Scientist: The target is phosphoenolpyruvate--glycerone phosphotransferase from Bacillales, possibly just one domain of it: MRFTTEQAVAWIKRANERIQENREYLTELDQAIGDGDHGINLARGFREAVTALDRGGLDDIGAVFNQTGMTLLSKVGGASGPLYGTAFIKMGGALKGRREIAFSDLAQAIDAAVEGIGMRGKAQPGDKTMLDLWEPFAGFIRGCEHGVDLKAFRDMCENELERIKQLQARRGRASFLGNRSIGHHDPGAVSSWYLFDTLCAILSESGGHDGDDH

The starting minibinder is: MEELKKEAKKIVKKYIKNFNEEGMQKDMKKATRRYMKKHGTDKEEELYAFLFSSMAEEMLDYMDDAMPGI

A model of the two together, with the target as the first chain:
């Protein structure tokens, strides 16, 4: 399976559409355990990222992700700006200058994003943050070299989002709720699921017929 | 490539308080072409990609200093 610059752009654009459609829901989730602005902030940042991509001149995957990451870092407020910005900039660094990559390169770039999120957020698995979805996703995607099973992906994400919902927050603003954070979705985990669902859809559309490595 | 890393830092400092994607990309192209002329190389794409990635990492370092703990 191969991943191209055009697919990287499509991923960001489809993720933006998904975030715009769910802006109110993400904000409602954030009202329950946070500042009540996650959806508004993330929608602003992703709209600006798509605007930057539409100007053109970004001719490799690294440039697409670096530009996206810098825009999110600059335009998304709150804790999500640095975390999403870090994720894309780490992937951009891993893929700098690359117009088309093997699947293993994409998986390694996602691993770099997971490491960056953990460091910037000072988070560990179990703290009830977006890292709690990024980490199992990185594990899932490593097994998808021959194509993405969308049902398996969606089943995994449903289970992981429910597990995260039942965690007590140990990081961020939600940690001030203590045990009252249990039973609420983490907004960053849900918005991360939108990114992963759109990526998996793109990989599923292209992987089945063009991924012959023999 | 330390010269390009220094250019990355200068570009970030110029735009960090008033983010301007087109200005940053233009300045990156100018810095890349100056480096190519000074060192007698024609590897524009490789050098630009290195500078772009260096600039993105410098932005992260700046924001990390401004946002201790998330």

Colleague: All structures and binding outcomes here are predicted, not measured.

Scientist: Take A49L/E57R. In helix 3 of the binder, A49 grazes the target's K96 and G97, and E57 forms a salt bridge with its K90. True or false: this variant would outperform the starting design.

Colleague: False. It is predicted to bind far worse, with no reliable placement on the target. Arginine may repel K90 and leucine may crowd the surface, but the effects can't be separated. The starting design remains the incumbent.

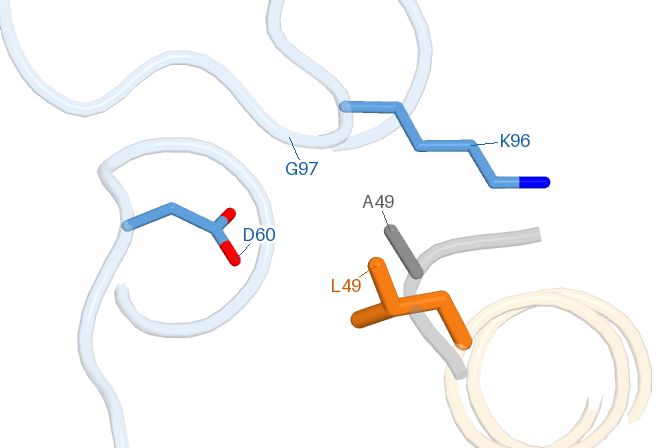
A49L near the target's D60, K96 and G97, with the old side chain gray, the new one orange and target residues blue. The close-ups each come from a single predicted structure, whose polar contacts are dashed; the text goes by what most predictions agree on, which may be fewer bonds.

Scientist: The binder's S53, also in helix 3, rests against the target's K96. Does S53N impair binding?

Colleague: Yes, predicted binding falls. Asparagine keeps that contact and hydrogen-bonds to the target's N66, but contacts shift elsewhere, and the binder's F19 loses the target's M70. The larger side chain may nudge the binder out of position.

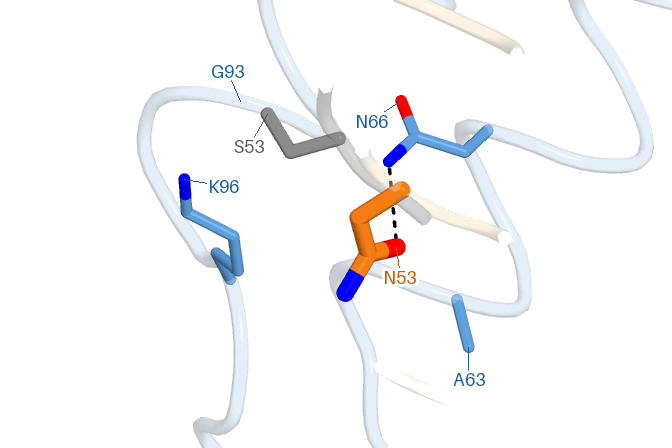
S53N with the target's A63, N66, G93 and K96.

Scientist: What about Q25N/E57Q? The binder's Q25, in helix 2, hydrogen-bonds to the target's Q67, and E57 pairs with the target's K90. Worth it?

Colleague: Probably not. Predicted binding drops steeply, and the docking becomes uncertain. Asparagine has less reach and glutamine lacks glutamate's charge, so either change could be responsible.

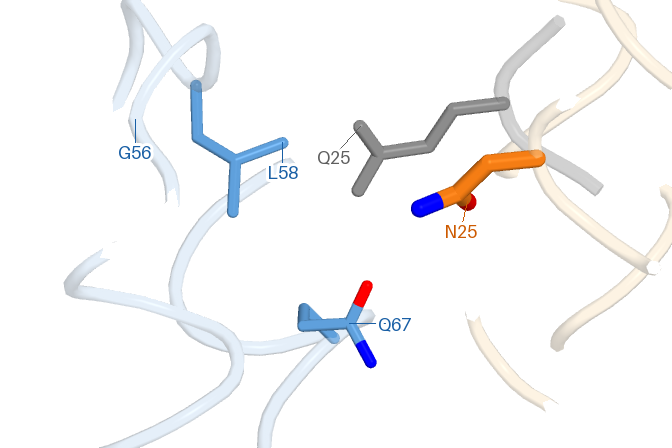
Q25N with the target's G56, L58 and Q67.

Scientist: In binder helix 3, E45 makes a salt bridge to the target's R99, and M59 lies against its M70 and L73. True or false: E45D/M59V would beat the incumbent.

Colleague: False. It fares far worse in the predictions, with no dependable complex. Both side chains get shorter and may miss their partners, and valine is also less suited to a helix.

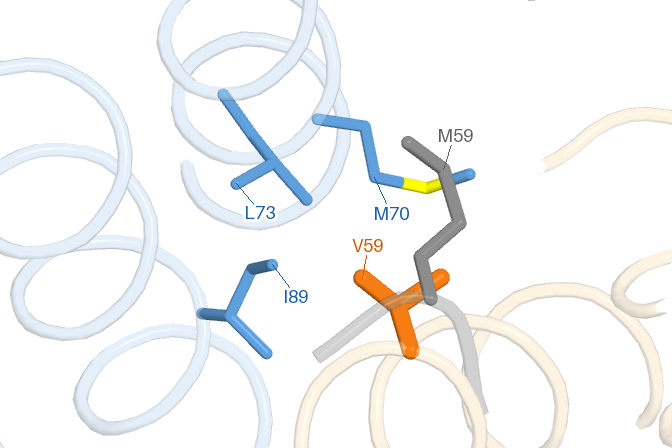
M59V with the target's M70, L73 and I89.

Scientist: L60, in the same binder helix, touches the target's L73, T86, I89 and R120. Does L60D hurt binding?

Colleague: Yes, severely, according to the prediction, which finds no convincing fit. Despite the nearby arginine, this patch is largely nonpolar, and burying a charge there is probably costly.

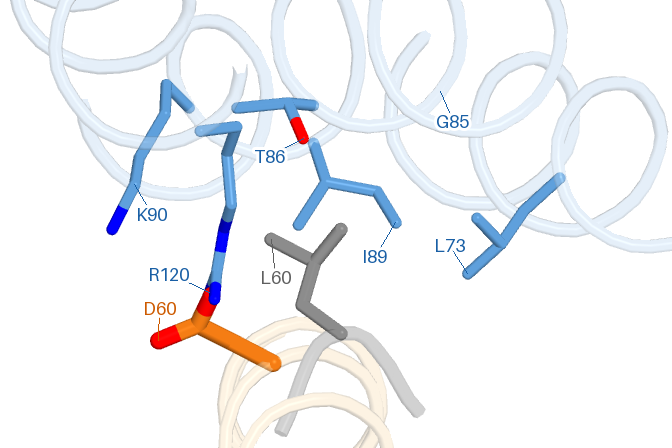
L60D laid onto the earlier design's pose, with the target's L73, T86, I89 and R120.

Scientist: Consider F19Y/E22A. The binder's loop residue F19 sits on the target's M70, T71 and S74, while E22 in helix 2 forms a salt bridge with the target's R55. Worth making?

Colleague: Probably, yes. A gain in binding is predicted, and this becomes the incumbent. Tyrosine keeps the ring contacts and adds hydrogen bonds to the target's Q67 and T71, while alanine only brushes R55. The hydroxyl plausibly suits this polar edge, though neither change is assessed alone.

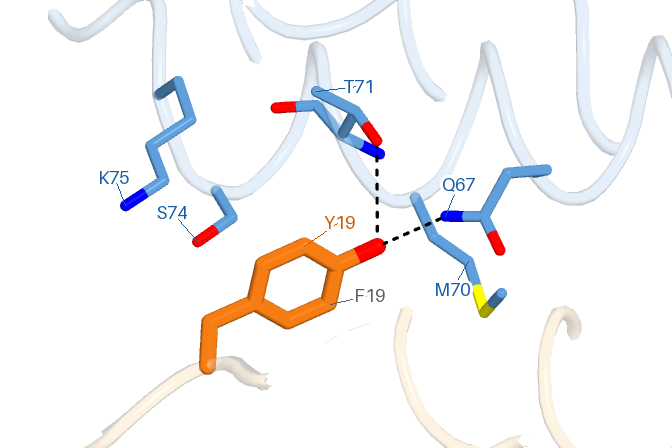
F19Y with the target's Q67, M70, T71, S74 and K75.

Scientist: In this incumbent, E45 has no consistent target contact, and A56 in helix 3 nestles against the target's N66, M70 and I89. True or false: E45A/A56P would do better.

Colleague: False. Binding is expected to be far weaker, with no trustworthy docking. Proline disrupts helical hydrogen bonding, making it the likelier cause, though E45A may contribute.

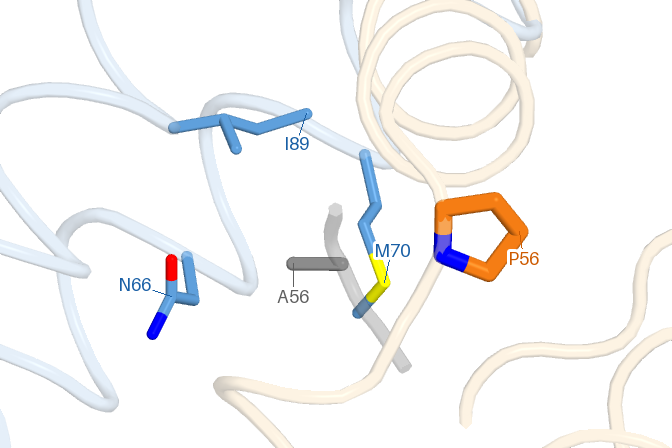
A56P laid onto the earlier design's pose, with the target's N66, M70 and I89.

Scientist: The binder's Y19 now hydrogen-bonds to the target's Q67 and T71 and covers its M70, T71 and S74. Does Y19R impair binding?

Colleague: Yes, the predicted loss is large. Arginine keeps only a hydrogen bond to the target's S74, and the binder's E21 and Q25 lose hold of Q67 on the target. A flat aromatic ring seems to anchor this region better than a flexible, charged chain.

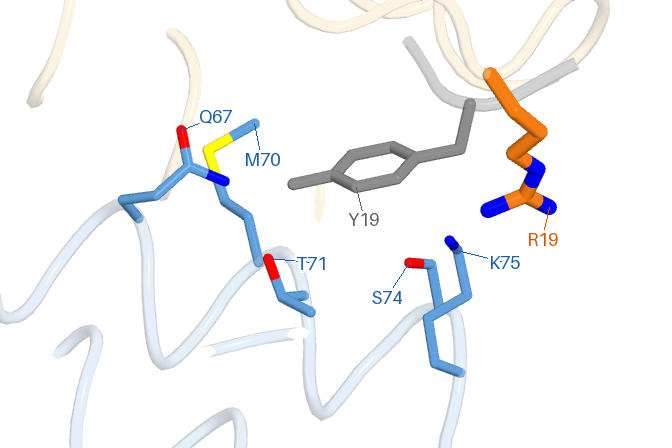
Y19R with the target's Q67, M70, T71, S74 and K75.

Scientist: Is A49G/D64L worth it? The binder's A49 leans on the target's K96, and D64 in helix 3 forms a salt bridge with its R120.

Colleague: Probably not, since predicted binding falls sharply. Glycine scarcely reaches K96, and leucine meets the target's P82 and R120 but cannot pair with a charge. The lost salt bridge, a helix loosened by glycine, or both could explain it.

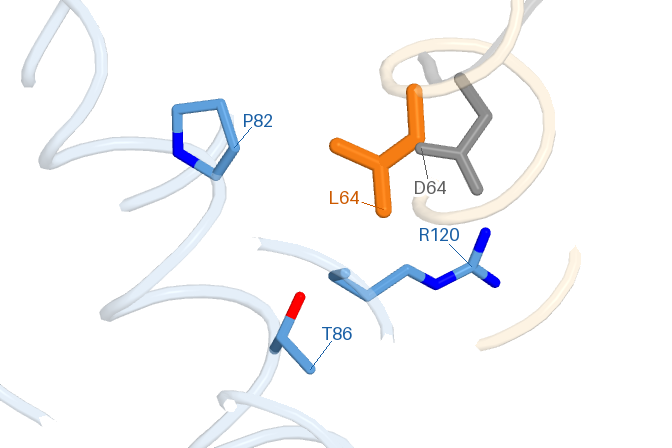
D64L with the target's P82, T86 and R120.

Scientist: F52, in binder helix 3, contacts the target's L58, A63, N66, Q67 and M70. True or false: F52E would outperform the incumbent.

Colleague: False. It is predicted to do far worse, and no clear binding arrangement emerges. Glutamate probably can't fill the ring's space, and these neighbours offer no positive charge to offset burying it.

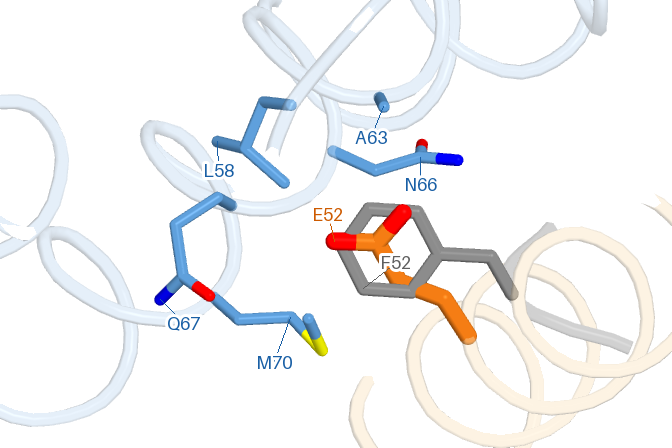
F52E with the target's L58, A63, N66, Q67 and M70.

Scientist: The binder's E57 touches the target's I89 and pairs with K90, while D64 pairs with the target's R120. Does E57L/D64E weaken binding?

Colleague: Yes, greatly, in the prediction. E64 keeps the salt bridge, but L57 loses K90 and only skims I89. That points toward position 57, where every replacement so far accompanies a large predicted loss, though always alongside another change.

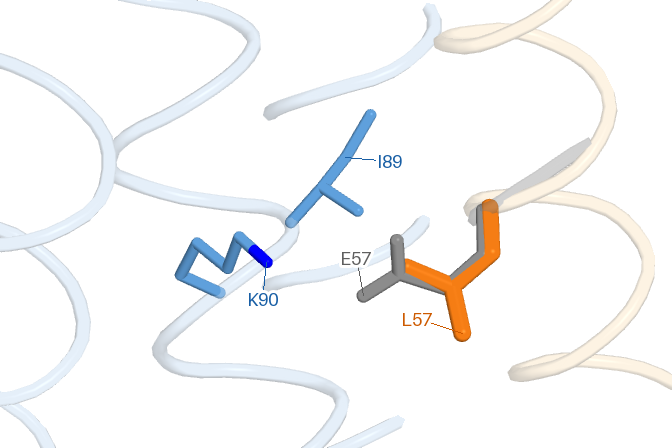
E57L with the target's I89 and K90.

Scientist: How about A56L by itself, where the binder's alanine meets the target's N66, M70 and I89? Worth it?

Colleague: Probably not. A steep fall in binding is predicted, with no settled position on the target. Leucine is comfortable in helices, so the likely problem is size: the binder seems to sit too close here for a bulky side chain.

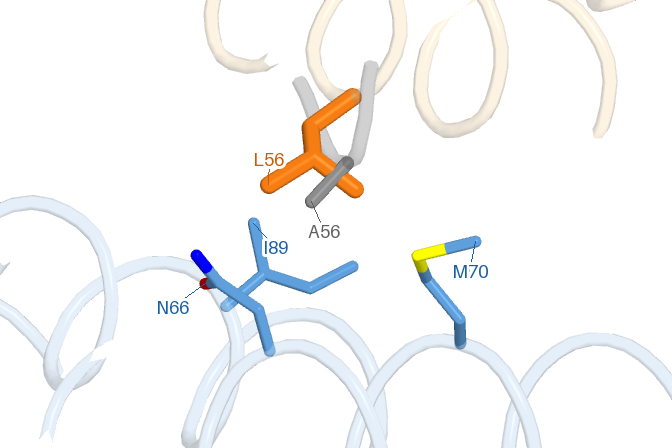
A56L with the target's N66, M70 and I89.

Scientist: The incumbent's E21, in helix 2, lies against the target's A52 and Q67. True or false: E21S would bind better.

Colleague: False, the two are predicted to roughly tie, so the incumbent stays. Serine gives up those contacts and hydrogen-bonds to the target's R55, which may be an even trade.

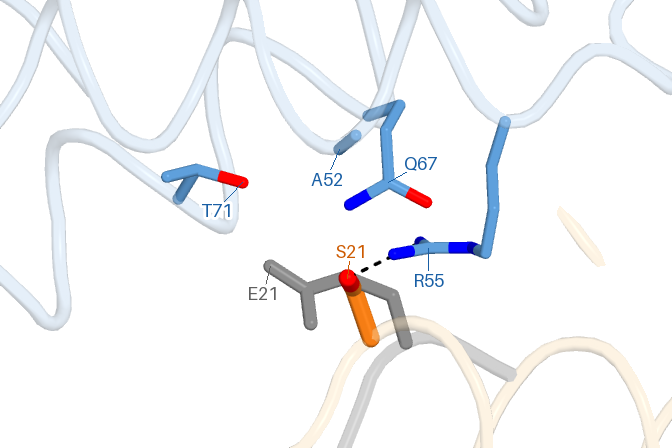
E21S with the target's A52, R55, Q67 and T71.

Scientist: Does E21D, replacing that same glutamate beside the target's A52 and Q67, impair binding?

Colleague: No, it improves predicted binding and becomes the incumbent. Aspartate forms a salt bridge with the target's R55, and the binder's terminal I70 gains contact with the target's P82. A short acid may present its charge to R55 better than glutamate does, while holding it more firmly than neutral serine.

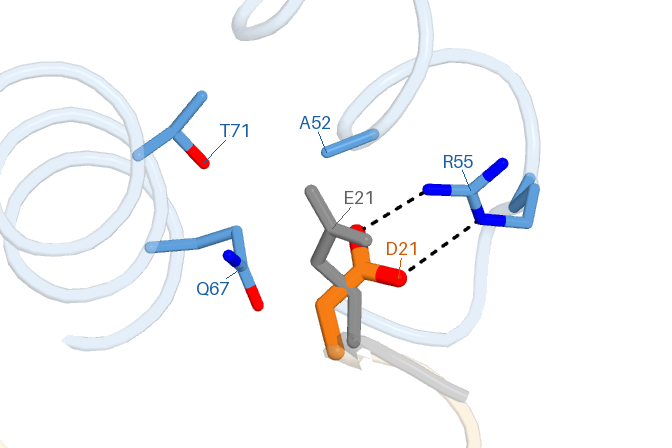
E21D with the target's A52, R55, Q67 and T71.

Scientist: Is S53N worth it in this incumbent? The binder's serine still rests on the target's K96.

Colleague: Probably not; this time the predicted drop is large. Asparagine again keeps K96 and hydrogen-bonds to the target's N66, but the binder's Q25, E45 and M55 lose the target's Q67, R99 and M70, respectively. The new bond apparently doesn't repay the wider disturbance.

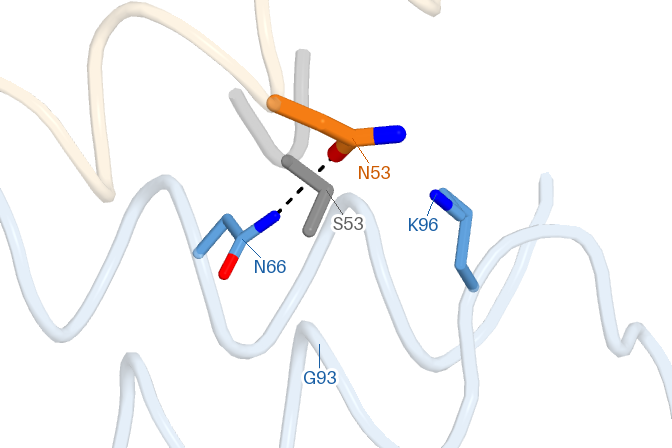
S53N with the target's N66, G93 and K96.

Scientist: The binder's L60 touches the target's L73, T86 and I89. True or false: L60V would outperform the incumbent.

Colleague: False, predicted binding is weaker. Valine retains only I89. Being nonpolar, it seems better tolerated than aspartate, but too short to span the patch.

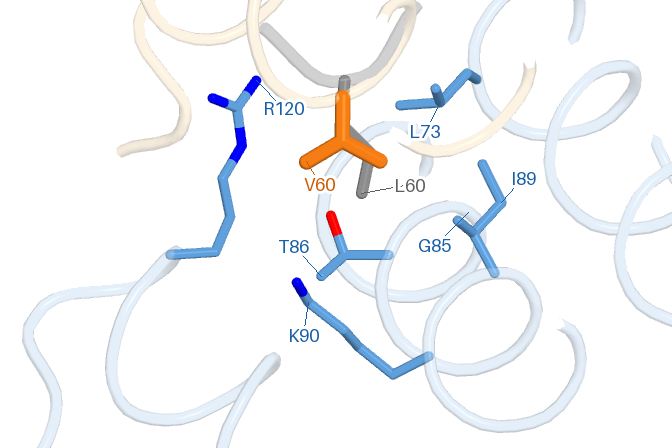
L60V with the target's L73, T86 and I89.

Scientist: Which design comes out best overall?

Colleague: The one carrying F19Y/E21D/E22A, which docks confidently and is predicted to bind far better than the start: MEELKKEAKKIVKKYIKNYNDAGMQKDMKKATRRYMKKHGTDKEEELYAFLFSSMAEEMLDYMDDAMPGI

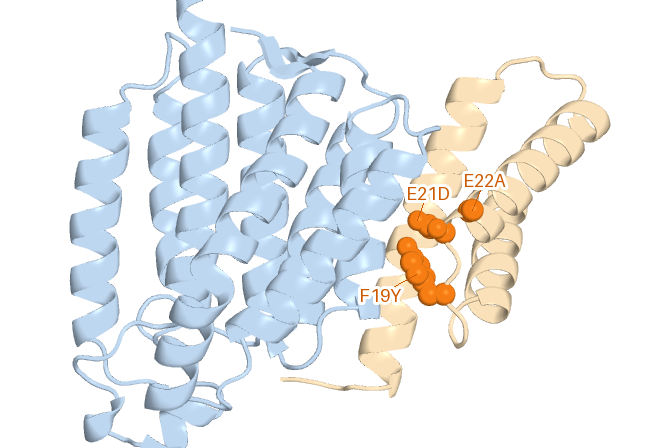
The final complex, with the target pale blue, the binder pale orange and the side chains that differ from the start as orange spheres.

Scientist: So what does this target want from a binder?

Colleague: The predictions favor a helix laid snugly across the target's M70, L73 and I89. On the binder, that means an aromatic F52, a leucine at 60 and small residues at 53 and 56, with methionines at 55, 59 and 63 completing the nonpolar face. Beside it, they favor tyrosine at 19, offering a ring to the target's M70 and hydrogen bonds to its Q67 and T71, with the binder's Q25 also reaching Q67.

Around the rim, they favor acids facing the target's basic residues: D21 with R55, E57 with K90, D64 with R120 and, less consistently, E45 with R99. Only position 21 is varied alone among these, and the salt bridge from the binder's E22 appears dispensable. The predictions argue against charges at binder positions 19, 52 and 60, a shorter side chain at 60, extra bulk at 53 or 56, and probably proline within the contact helix.